Antibody Fv variants against a Massilia PAAR repeat-containing protein

An arginine in a loop crowded with charged side chains marks this site on the PAAR repeat-containing protein from Massilia. Around it lie an acidic stretch running into a strand and a patch of histidines and nonpolar residues. Every structure and binding effect described here is inferred by computation, and none is measured.

Target sequence: MRRHHITLGARTTADGVVTSASSAMSIDGARIALEGDEVSCHGCGATGAIVCTGPRTPERHDGRLVALENDLCACNCATPPRLLPIQRVRYQTVAQDAA

Starting Fv: VH: EVQLVESGGGLVQPGGSLRLSCAASGFTLNNSYINWVRQAPGKGLEWVGEIRAVRLFSTTHYAESVKGRFTISRDDSKNSLYLQMNSLKTEDTAVYYCARGAGYPRSGGSDNPREQPWGQGTTVTVSS VL: DIVMTQTPLSLSVTPGQPASISCKSSQSLVTSFGGNSLNWVLQKPGQSPQRLIYEASNRDSGVPDRFSGSGSGTDFTLKISRVEAEDVGVYYCMQDYSGWTFGQGTKLEIK

Predicted starting complex, target first:
Amino acid sequence: MRRHHITLGARTTADGVVTSASSAMSIDGARIALEGDEVSCHGCGATGAIVCTGPRTPERHDGRLVALENDLCACNCATPPRLLPIQRVRYQTVAQDAA
Amino acid sequence: EVQLVESGGGLVQPGGSLRLSCAASGFTLNNSYINWVRQAPGKGLEWVGEIRAVRLFSTTHYAESVKGRFTISRDDSKNSLYLQMNSLKTEDTAVYYCARGAGYPRSGGSDNPREQPWGQGTTVTVSS
Amino acid sequence: DIVMTQTPLSLSVTPGQPASISCKSSQSLVTSFGGNSLNWVLQKPGQSPQRLIYEASNRDSGVPDRFSGSGSGTDFTLKISRVEAEDVGVYYCMQDYSGWTFGQGTKLEIK
Repeated sequence: MRRHHITLGARTTADGVVTSASSAMSIDGARIALEGDEVSCHGCGATGAIVCTGPRTPERHDGRLVALENDLCACNCATPPRLLPIQRVRYQTVAQDAA
Repeated sequence: EVQLVESGGGLVQPGGSLRLSCAASGFTLNNSYINWVRQAPGKGLEWVGEIRAVRLFSTTHYAESVKGRFTISRDDSKNSLYLQMNSLKTEDTAVYYCARGAGYPRSGGSDNPREQPWGQGTTVTVSS
Repeated sequence: DIVMTQTPLSLSVTPGQPASISCKSSQSLVTSFGGNSLNWVLQKPGQSPQRLIYEASNRDSGVPDRFSGSGSGTDFTLKISRVEAEDVGVYYCMQDYSGWTFGQGTKLEIK
């Protein structure tokens, strides 16, 4: 299955927005987000952080995992929101089975 | 200036336990990934494990050679980390270093998370 | 695990002459965005390690410009354009693509 890369400005399932993207790398002018990058969560009003979960190629940039579609926003929501990609050109192809 | 200082090394018999400490000054460990690296006498560097930043719930990973025997933990109130080593073997004899990996810049702070300080090392000798 | 292989393991250089150290990885260290997750670390005699080069070619702050890193994918090189006495020590390549793994080290001596 495909898990698209997350960039600055990506939304969450709780109408949140990725507000930091610490990598120097970009897709079509939008900087790539990594684990621990900040999310403004409109669902609970807190600043959250990207938590990587699920199958992936465990590549790191600057020692941090690359954020992917359906990674979690760790904030104050009872159910952590999921990240939604705004670009669909670059992705990882990952196994559907949990390791 | 940013510094890491290891302590707690010593002589221990095989099967014994020892706890190493890694204390930080000049930056906050809470926003840092920290790696433990060891160097056996006359040998090269070997990665032991990592602990991630607190915002990632301080998750840990270990080299296969130490998994199940070594545990990394943090004490935020002391800006310190620990390496708990159990069931020690003679091949665990080494100088143990802590080193900063990844990190997050603090807003308005002077800490440069790309800086990679290493401690001076602490010596562990496992011998009967 | 990613295996890092260095050559040579030992190097004896006349002061003022160049030195070159090769590092090969068992898999590509190129990330999805074209960066190379390869670092060079120096351990001087009696000292703790210190990073010299990150992302294959970027010098850390305070590292003299006689040190240069190059390469991509699986093949990387550290060059010292003119070796000085203070450059003696053991040089390690290290991947940080997926955790940390070190090469065996290259001991640089002055002859």

Binder residues are labelled HC (heavy chain) or LC (light chain), and residues with neither label belong to the target. Numbering is sequential along each chain and follows no antibody scheme. Each candidate is built from the incumbent, the best design so far, and compared with it.

Computationally, the candidate carrying HC Glu50→Asn binds far less favorably than the starting design. In CDR-H2, HC Glu50 forms a salt bridge with target Arg60. Asparagine is shorter and uncharged, and the candidate has no reliable bound structure, which suggests that the charge pair helps hold the complex together.

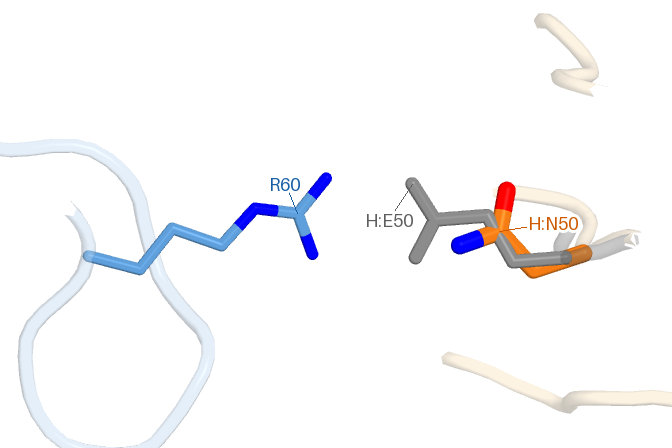
HC Glu50→Asn overlaid on the incumbent's pose, with the old side chain gray, the new one orange and target Arg60 blue. Each close-up shows one of several predicted models, with close polar atoms joined by dashes; the description keeps to bonds found in a majority of the models.

Under LC Tyr97→Asp, the interface is predicted to become much weaker. The CDR-L3 tyrosine rests against target Glu59, while its backbone hydrogen bonds to that of Arg60. The candidate cannot be placed with confidence. Aspartate removes the ring and would set a negative charge beside Glu59, either of which could be costly.

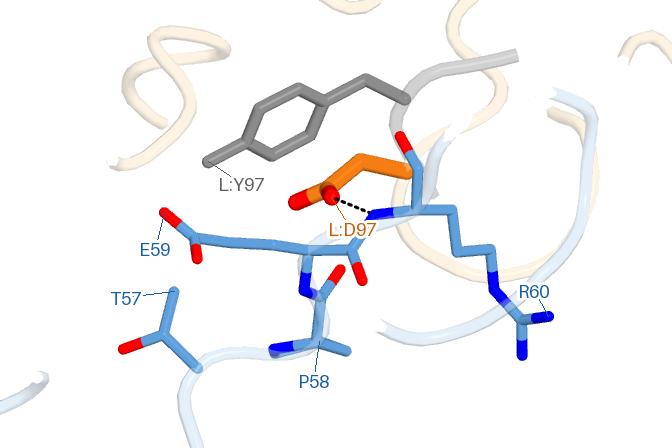
LC Tyr97→Asp with target Thr57, Pro58, Glu59 and Arg60.

The candidate with HC Arg55→Glu, HC Ala102→Thr and LC Thr31→Val shows a large loss in predicted affinity. In the incumbent, HC Arg55 (CDR-H2) hydrogen bonds to the Gly36 backbone, HC Ala102 (CDR-H3) fits against Gly63 and Arg64, and LC Thr31 (CDR-L1) hydrogen bonds to His61. No dependable pose emerges. Reversing a charge near the acidic stretch, crowding a close fit and removing a hydroxyl are all plausible causes, and they cannot be separated here.

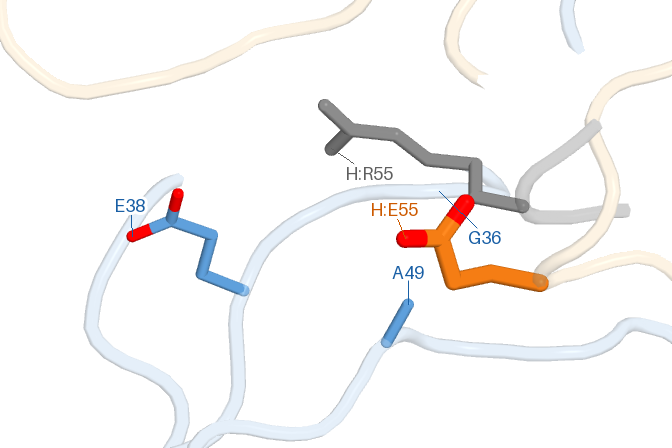
HC Arg55→Glu with target Gly36, Glu38 and Ala49.

Swapping in HC Tyr33→Arg is expected to leave a far weaker binder. This CDR-H1 tyrosine hydrogen bonds to Glu35 and lies against both Glu35 and Arg64. Arginine could in principle pair with the glutamate, but it would also bring positive charge close to Arg64 and give up the rigid ring. The modelled complex is too uncertain to confirm that reading.

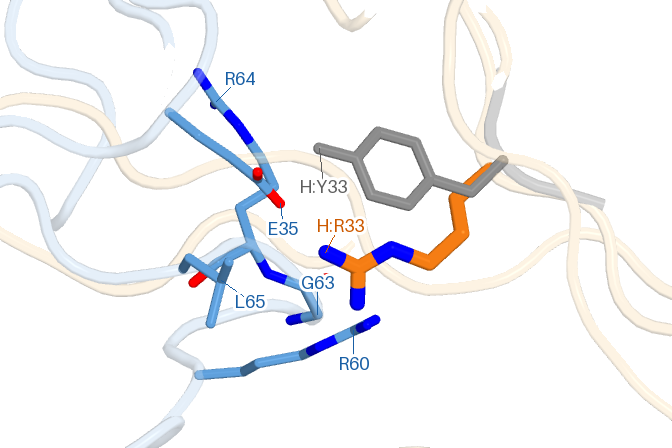
HC Tyr33→Arg overlaid on the incumbent's pose, with target Glu35, Arg60, Gly63, Arg64 and Leu65.

For HC Tyr104→Ser with LC Ser32→Asn and LC Asp96→Gln, the computed verdict is strongly unfavorable. HC Tyr104 (CDR-H3) hydrogen bonds to the Glu35 backbone and covers Gly36 and Arg64. LC Ser32 (CDR-L1) hydrogen bonds to Glu59 and Arg90, whereas LC Asp96 (CDR-L3) only grazes Arg60. The first two have more to lose, but the new contacts are unresolved and no single substitution can be blamed.

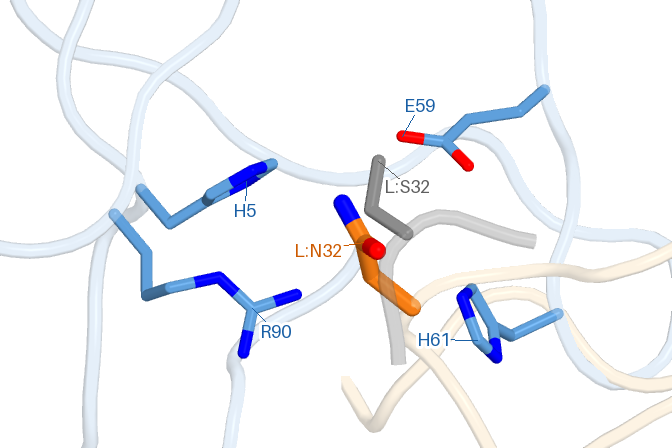
LC Ser32→Asn overlaid on the incumbent's pose, with target His5, Glu59, His61 and Arg90.

LC Gly35→Ser pushes predicted binding upward. The glycine, in CDR-L1, has no lasting contact with the target, while serine hydrogen bonds to His61. A small hydroxyl suits a histidine ring, which can donate or accept such a bond, and this probably explains the gain. The candidate becomes the incumbent.

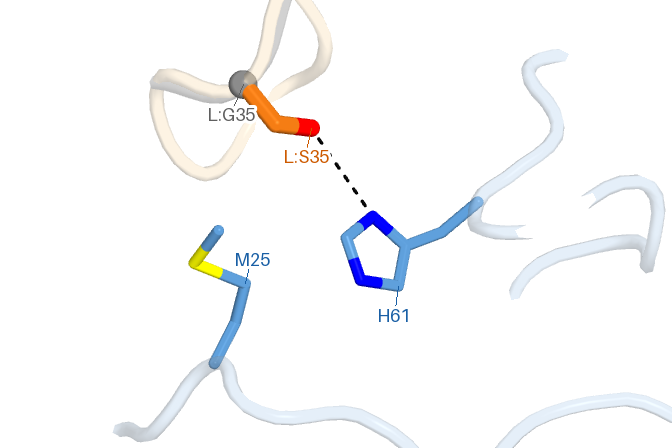
LC Gly35→Ser with target Met25 and His61.

Computationally, the binder carrying LC Ser35→Arg compares favorably with the incumbent. It exchanges the His61 hydrogen bond for packing against Met25 and a salt bridge with Asp62, and HC Ala102 regains contact with Arg64. Arginine appears to suit this mixed surface, offering a hydrocarbon stem to the methionine and a charged tip to the aspartate. The substitution is carried forward.

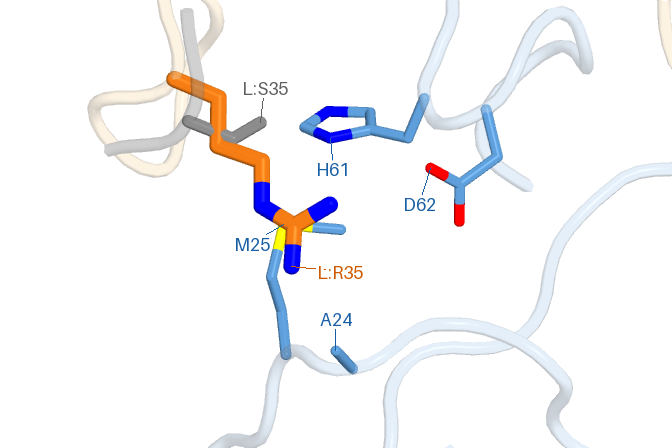
LC Ser35→Arg with target Ala24, Met25, His61 and Asp62.

Under HC Gly103→Trp, the modelled interface becomes neither clearly stronger nor weaker. This CDR-H3 glycine just brushes Arg64, and tryptophan finds no steady partner on the target. The large ring seems to be accommodated without adding anything, so the incumbent stays.

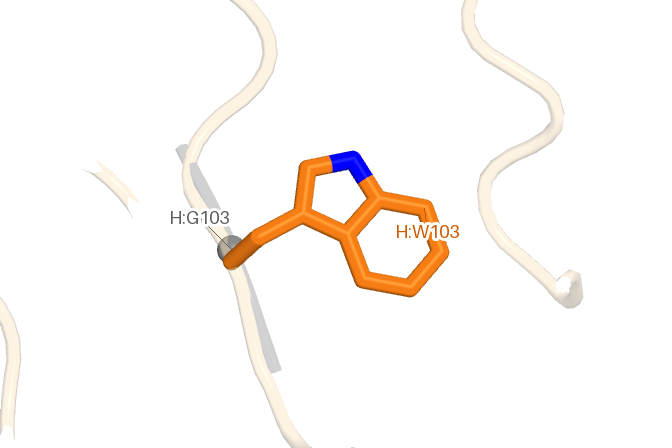
HC Gly103→Trp, with no target residue near enough to draw.

Combining HC Pro113→Tyr, LC Phe33→Leu and LC Arg35→Ser gives a gain in predicted affinity. In CDR-L1, LC Leu33 keeps the phenylalanine's contacts with His5, Met25, Ile32 and His61, drops Ile27 and Arg90, and picks up Val66. LC Ser35 gives up the Asp62 salt bridge but still touches Met25 and restores the His61 hydrogen bond. HC position 113, in CDR-H3, has no steady target contact before or after.

Nearby, LC Thr31 now meets Glu59, LC Ser32 hydrogen bonds to His5, and LC Ser37 bonds to the Arg60 backbone, while HC Phe57 leaves Ala74. The smaller leucine may let CDR-L1 settle more closely, although none of the substitutions is isolated, and serine alone ranked below arginine earlier. All three pass into the new incumbent.

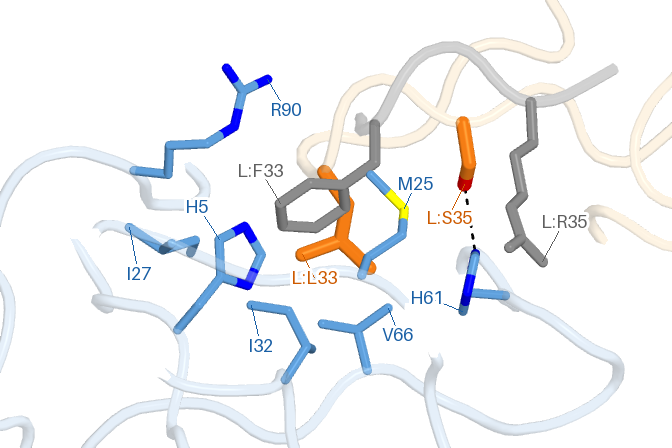
LC Phe33→Leu and LC Arg35→Ser with target His5, Met25, Ile27, Ile32, His61, Val66 and Arg90.

Swapping in HC Tyr104→Leu is predicted to leave about an equally good binder. Leucine still lies against Gly36 and Arg64 but loses the contact with Glu35, including the backbone hydrogen bond. Elsewhere, HC Phe57 reaches Val51 and HC Pro105 reaches Ser22. Either nonpolar bulk matters more here than the hydroxyl, or the new contacts compensate. The incumbent keeps its tyrosine.

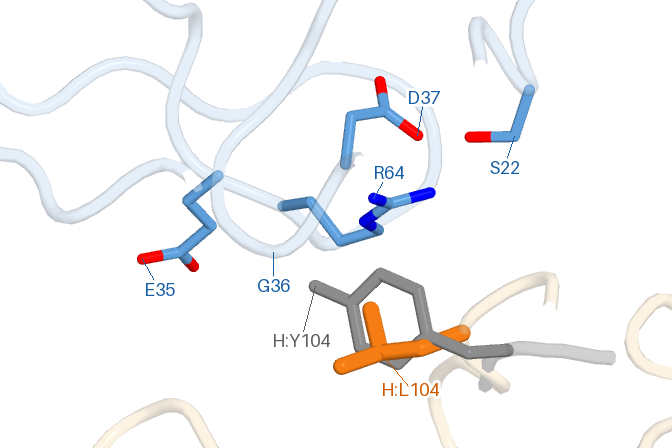
HC Tyr104→Leu with target Ser22, Glu35, Gly36, Asp37 and Arg64.

For LC Val30→Leu, the computed verdict is neutral. The CDR-L1 valine makes only glancing contact with Glu59, and leucine has none that persists. A conservative change at the rim would be expected to matter little, and it is not retained.

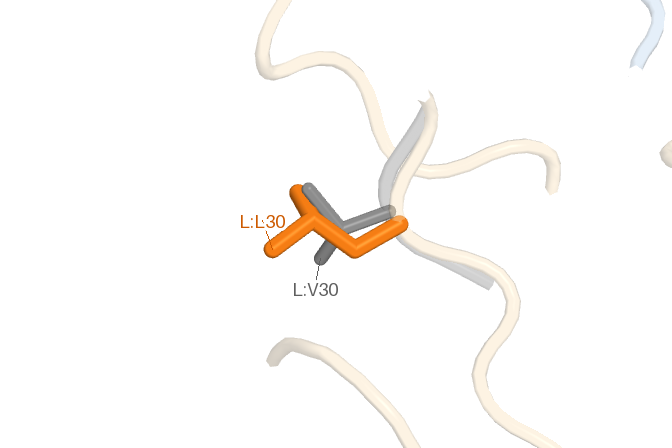
LC Val30→Leu, with no target residue within drawing distance.

LC Ser32→Trp pushes predicted binding sharply downward. The serine hydrogen bonds to His5 and Glu59 through its side chain, and to Glu59 and Arg90 through its backbone. With tryptophan there is no trustworthy pose. Its indole probably cannot fit without displacing the loop, which would cost the backbone bonds as well.

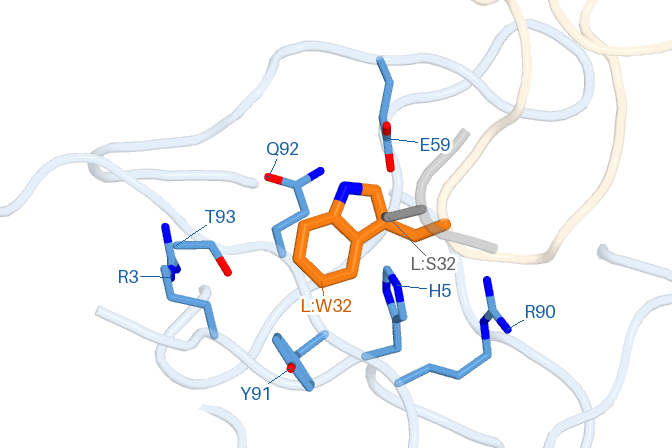
LC Ser32→Trp overlaid on the incumbent's pose, with target residues including His5, Glu59 and Arg90.

Computationally, the candidate carrying HC Tyr104→Leu, HC Gly109→Gln and LC Thr31→Ser binds much less favorably than the incumbent. The leucine again keeps Gly36 and Arg64 and loses Glu35. HC position 109, in CDR-H3, stays clear of the target, and LC Ser31, lacking threonine's methyl group, scarcely reaches Glu59. New contacts appear between HC Phe57 and Ala74, HC Pro105 and Ser22, and LC Tyr97 and Thr57. Since the leucine alone is neutral, the loss likely involves the other substitutions or the combination. The contacts do not explain its size.

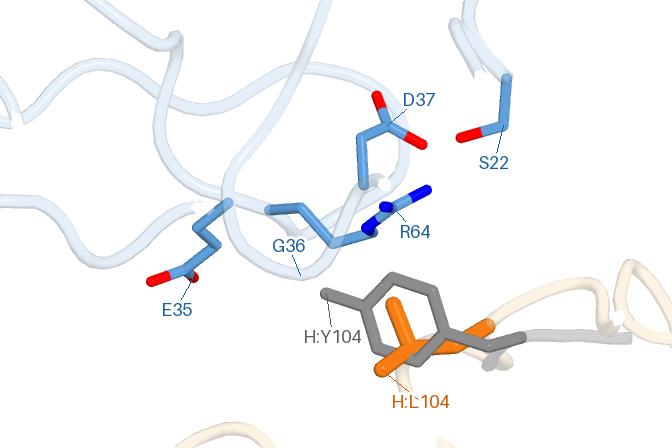
HC Tyr104→Leu beside target Ser22, Glu35, Gly36, Asp37 and Arg64.

Under HC Glu50→Ile, HC Arg55→Asn and LC Leu33→Ser, the interface is expected to become far weaker. The candidate lacks the acid that pairs with Arg60, the long side chain that reaches Gly36 and Ala49, and the leucine that covers Met25, Ile32 and Val66. Its binding mode is unresolved. Losing the acid may be enough, as HC Glu50→Asn suggests, though a small polar serine also seems a poor match for the nonpolar patch.

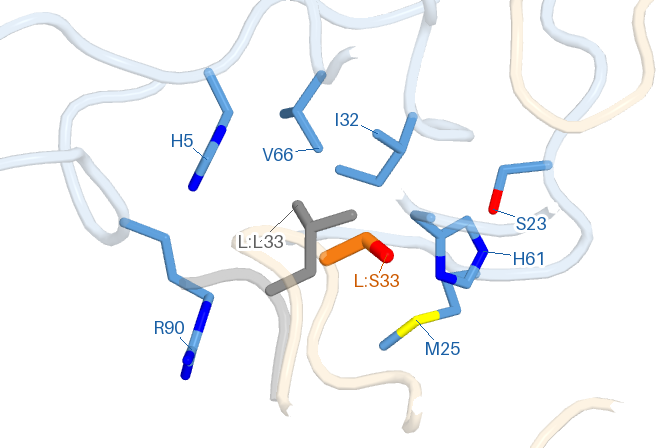
LC Leu33→Ser overlaid on the incumbent's pose, with target residues including His5, Met25, Ile32, His61 and Val66.

Swapping in LC Ser32→Tyr leaves a much weaker binder by prediction. Tyrosine keeps a hydroxyl, but holds it too far from the backbone to be a likely stand-in for the serine's bonds to His5 and Glu59. As with tryptophan, no convincing complex forms, which points to a size limit at this position.

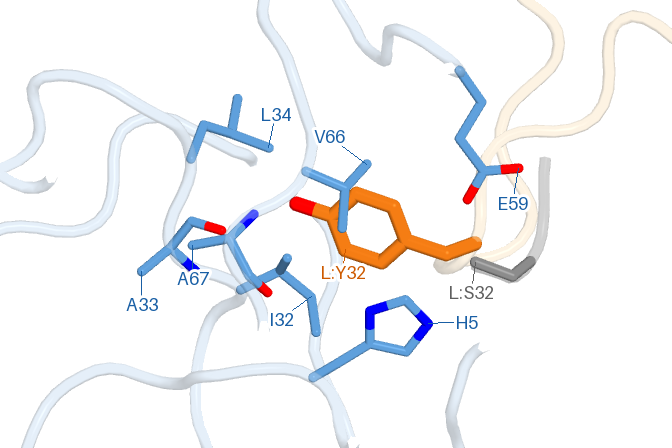
LC Ser32→Tyr overlaid on the incumbent's pose, with target residues including His5, Ile32, Glu59 and Val66.

For HC Tyr104→Lys with LC Ser35→Arg and LC Glu55→Met, the predicted verdict is strongly unfavorable. HC Lys104 loses Glu35 and Gly36 and only skims Arg64, whose charge it shares. LC Arg35 now rests on His61, without its earlier Met25 contact or Asp62 salt bridge. In CDR-L2, LC Met55 lies against His61 and Asp62, removing a like-charge pairing with Asp62 but also a hydrogen bond to its backbone. HC Phe57 gains Val51 and HC Tyr113 gains Asp62. The lysine's lost packing is a plausible cause, but it is not tested alone.

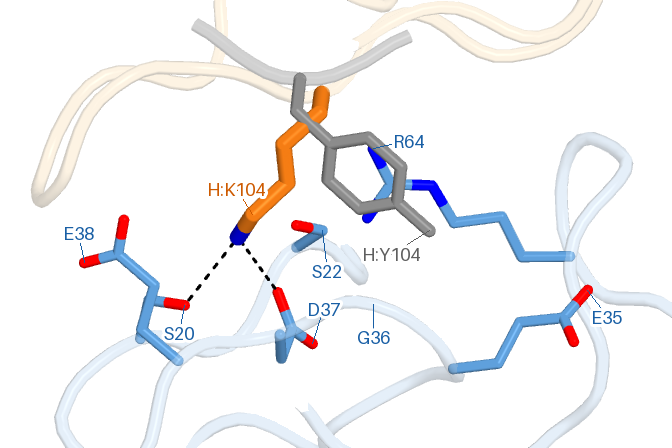
HC Tyr104→Lys with target residues including Glu35, Gly36, Asp37, Glu38 and Arg64.

Together, HC Glu50→Thr, HC Arg52→Asn and HC Arg114→Asn push computed binding far downward. In CDR-H2, HC Glu50 and HC Arg52 form salt bridges with Arg60 and Glu35 respectively, and in CDR-H3, HC Arg114 hydrogen bonds to the Ser22 backbone. The candidate has no well-defined placement on the target. Short, neutral side chains presumably replace neither the charge nor the reach, though the share of each is unknown.

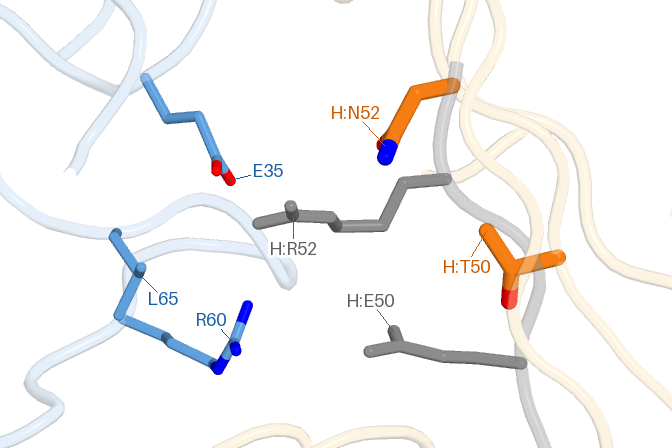
HC Arg52→Asn and HC Glu50→Thr with target Glu35, Arg60 and Leu65.

The candidate with HC Leu56→Asn, LC Thr31→His and LC Tyr97→Asp shows a large loss in predicted affinity. HC Leu56 (CDR-H2) sits over Glu35 and Gly36, while LC Thr31 and LC Tyr97 both press against Glu59. The replacements cannot be positioned reliably. LC Tyr97→Asp is already very unfavorable alone in the starting design, so this result says little about the other two.

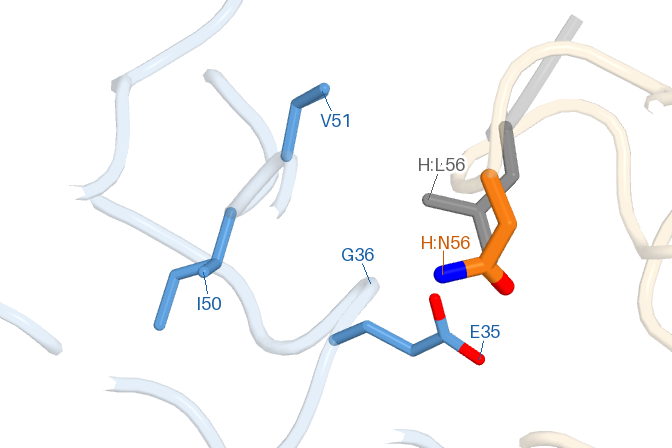
HC Leu56→Asn overlaid on the incumbent's pose, with target Glu35, Gly36, Ile50 and Val51.

The best design of the series is the candidate combining HC Pro113→Tyr, LC Phe33→Leu and LC Arg35→Ser. It differs from the start by HC Pro113→Tyr, LC Phe33→Leu and LC Gly35→Ser, ranks far above it in predicted binding, and has a confidently modelled interface.

Final Fv: VH: EVQLVESGGGLVQPGGSLRLSCAASGFTLNNSYINWVRQAPGKGLEWVGEIRAVRLFSTTHYAESVKGRFTISRDDSKNSLYLQMNSLKTEDTAVYYCARGAGYPRSGGSDNYREQPWGQGTTVTVSS VL: DIVMTQTPLSLSVTPGQPASISCKSSQSLVTSLGSNSLNWVLQKPGQSPQRLIYEASNRDSGVPDRFSGSGSGTDFTLKISRVEAEDVGVYYCMQDYSGWTFGQGTKLEIK

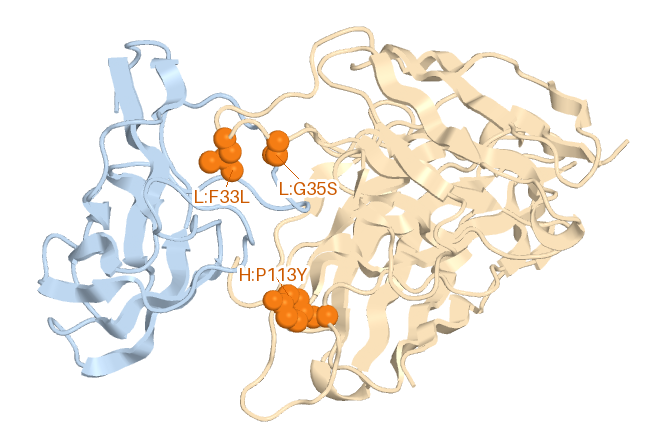
The whole final complex, with the target pale blue, the binder pale orange and the side chains that differ from the start as orange spheres.

On the heavy chain, the predictions favor matching the target's charges, most clearly with HC Glu50 opposite Arg60. Glu35 is met by HC Arg52 and by HC Tyr33, whose ring also covers Arg64. HC Arg55 and HC Leu56 lie over Gly36, although they, like HC Arg52, are only varied in combinations. HC position 104 appears to need a side chain that can pack against Gly36 and Arg64, with tyrosine and leucine serving about equally.

On the light chain, the predictions favor LC Tyr97 against Glu59, a small hydrogen-bonding serine at LC position 32, and a nonpolar residue such as leucine at LC position 33 for the patch around Met25, Ile32 and Val66. LC position 35 does better with a side chain that reaches His61 or Asp62 than with glycine, and the choice between serine and arginine may depend on its neighbors. The changes to avoid are neutralizing HC Glu50, putting arginine at HC position 33 or aspartate at LC position 97, and forcing a large ring into LC position 32. Extra bulk that finds no partner, as at HC position 103 or LC position 30, brings no predicted benefit.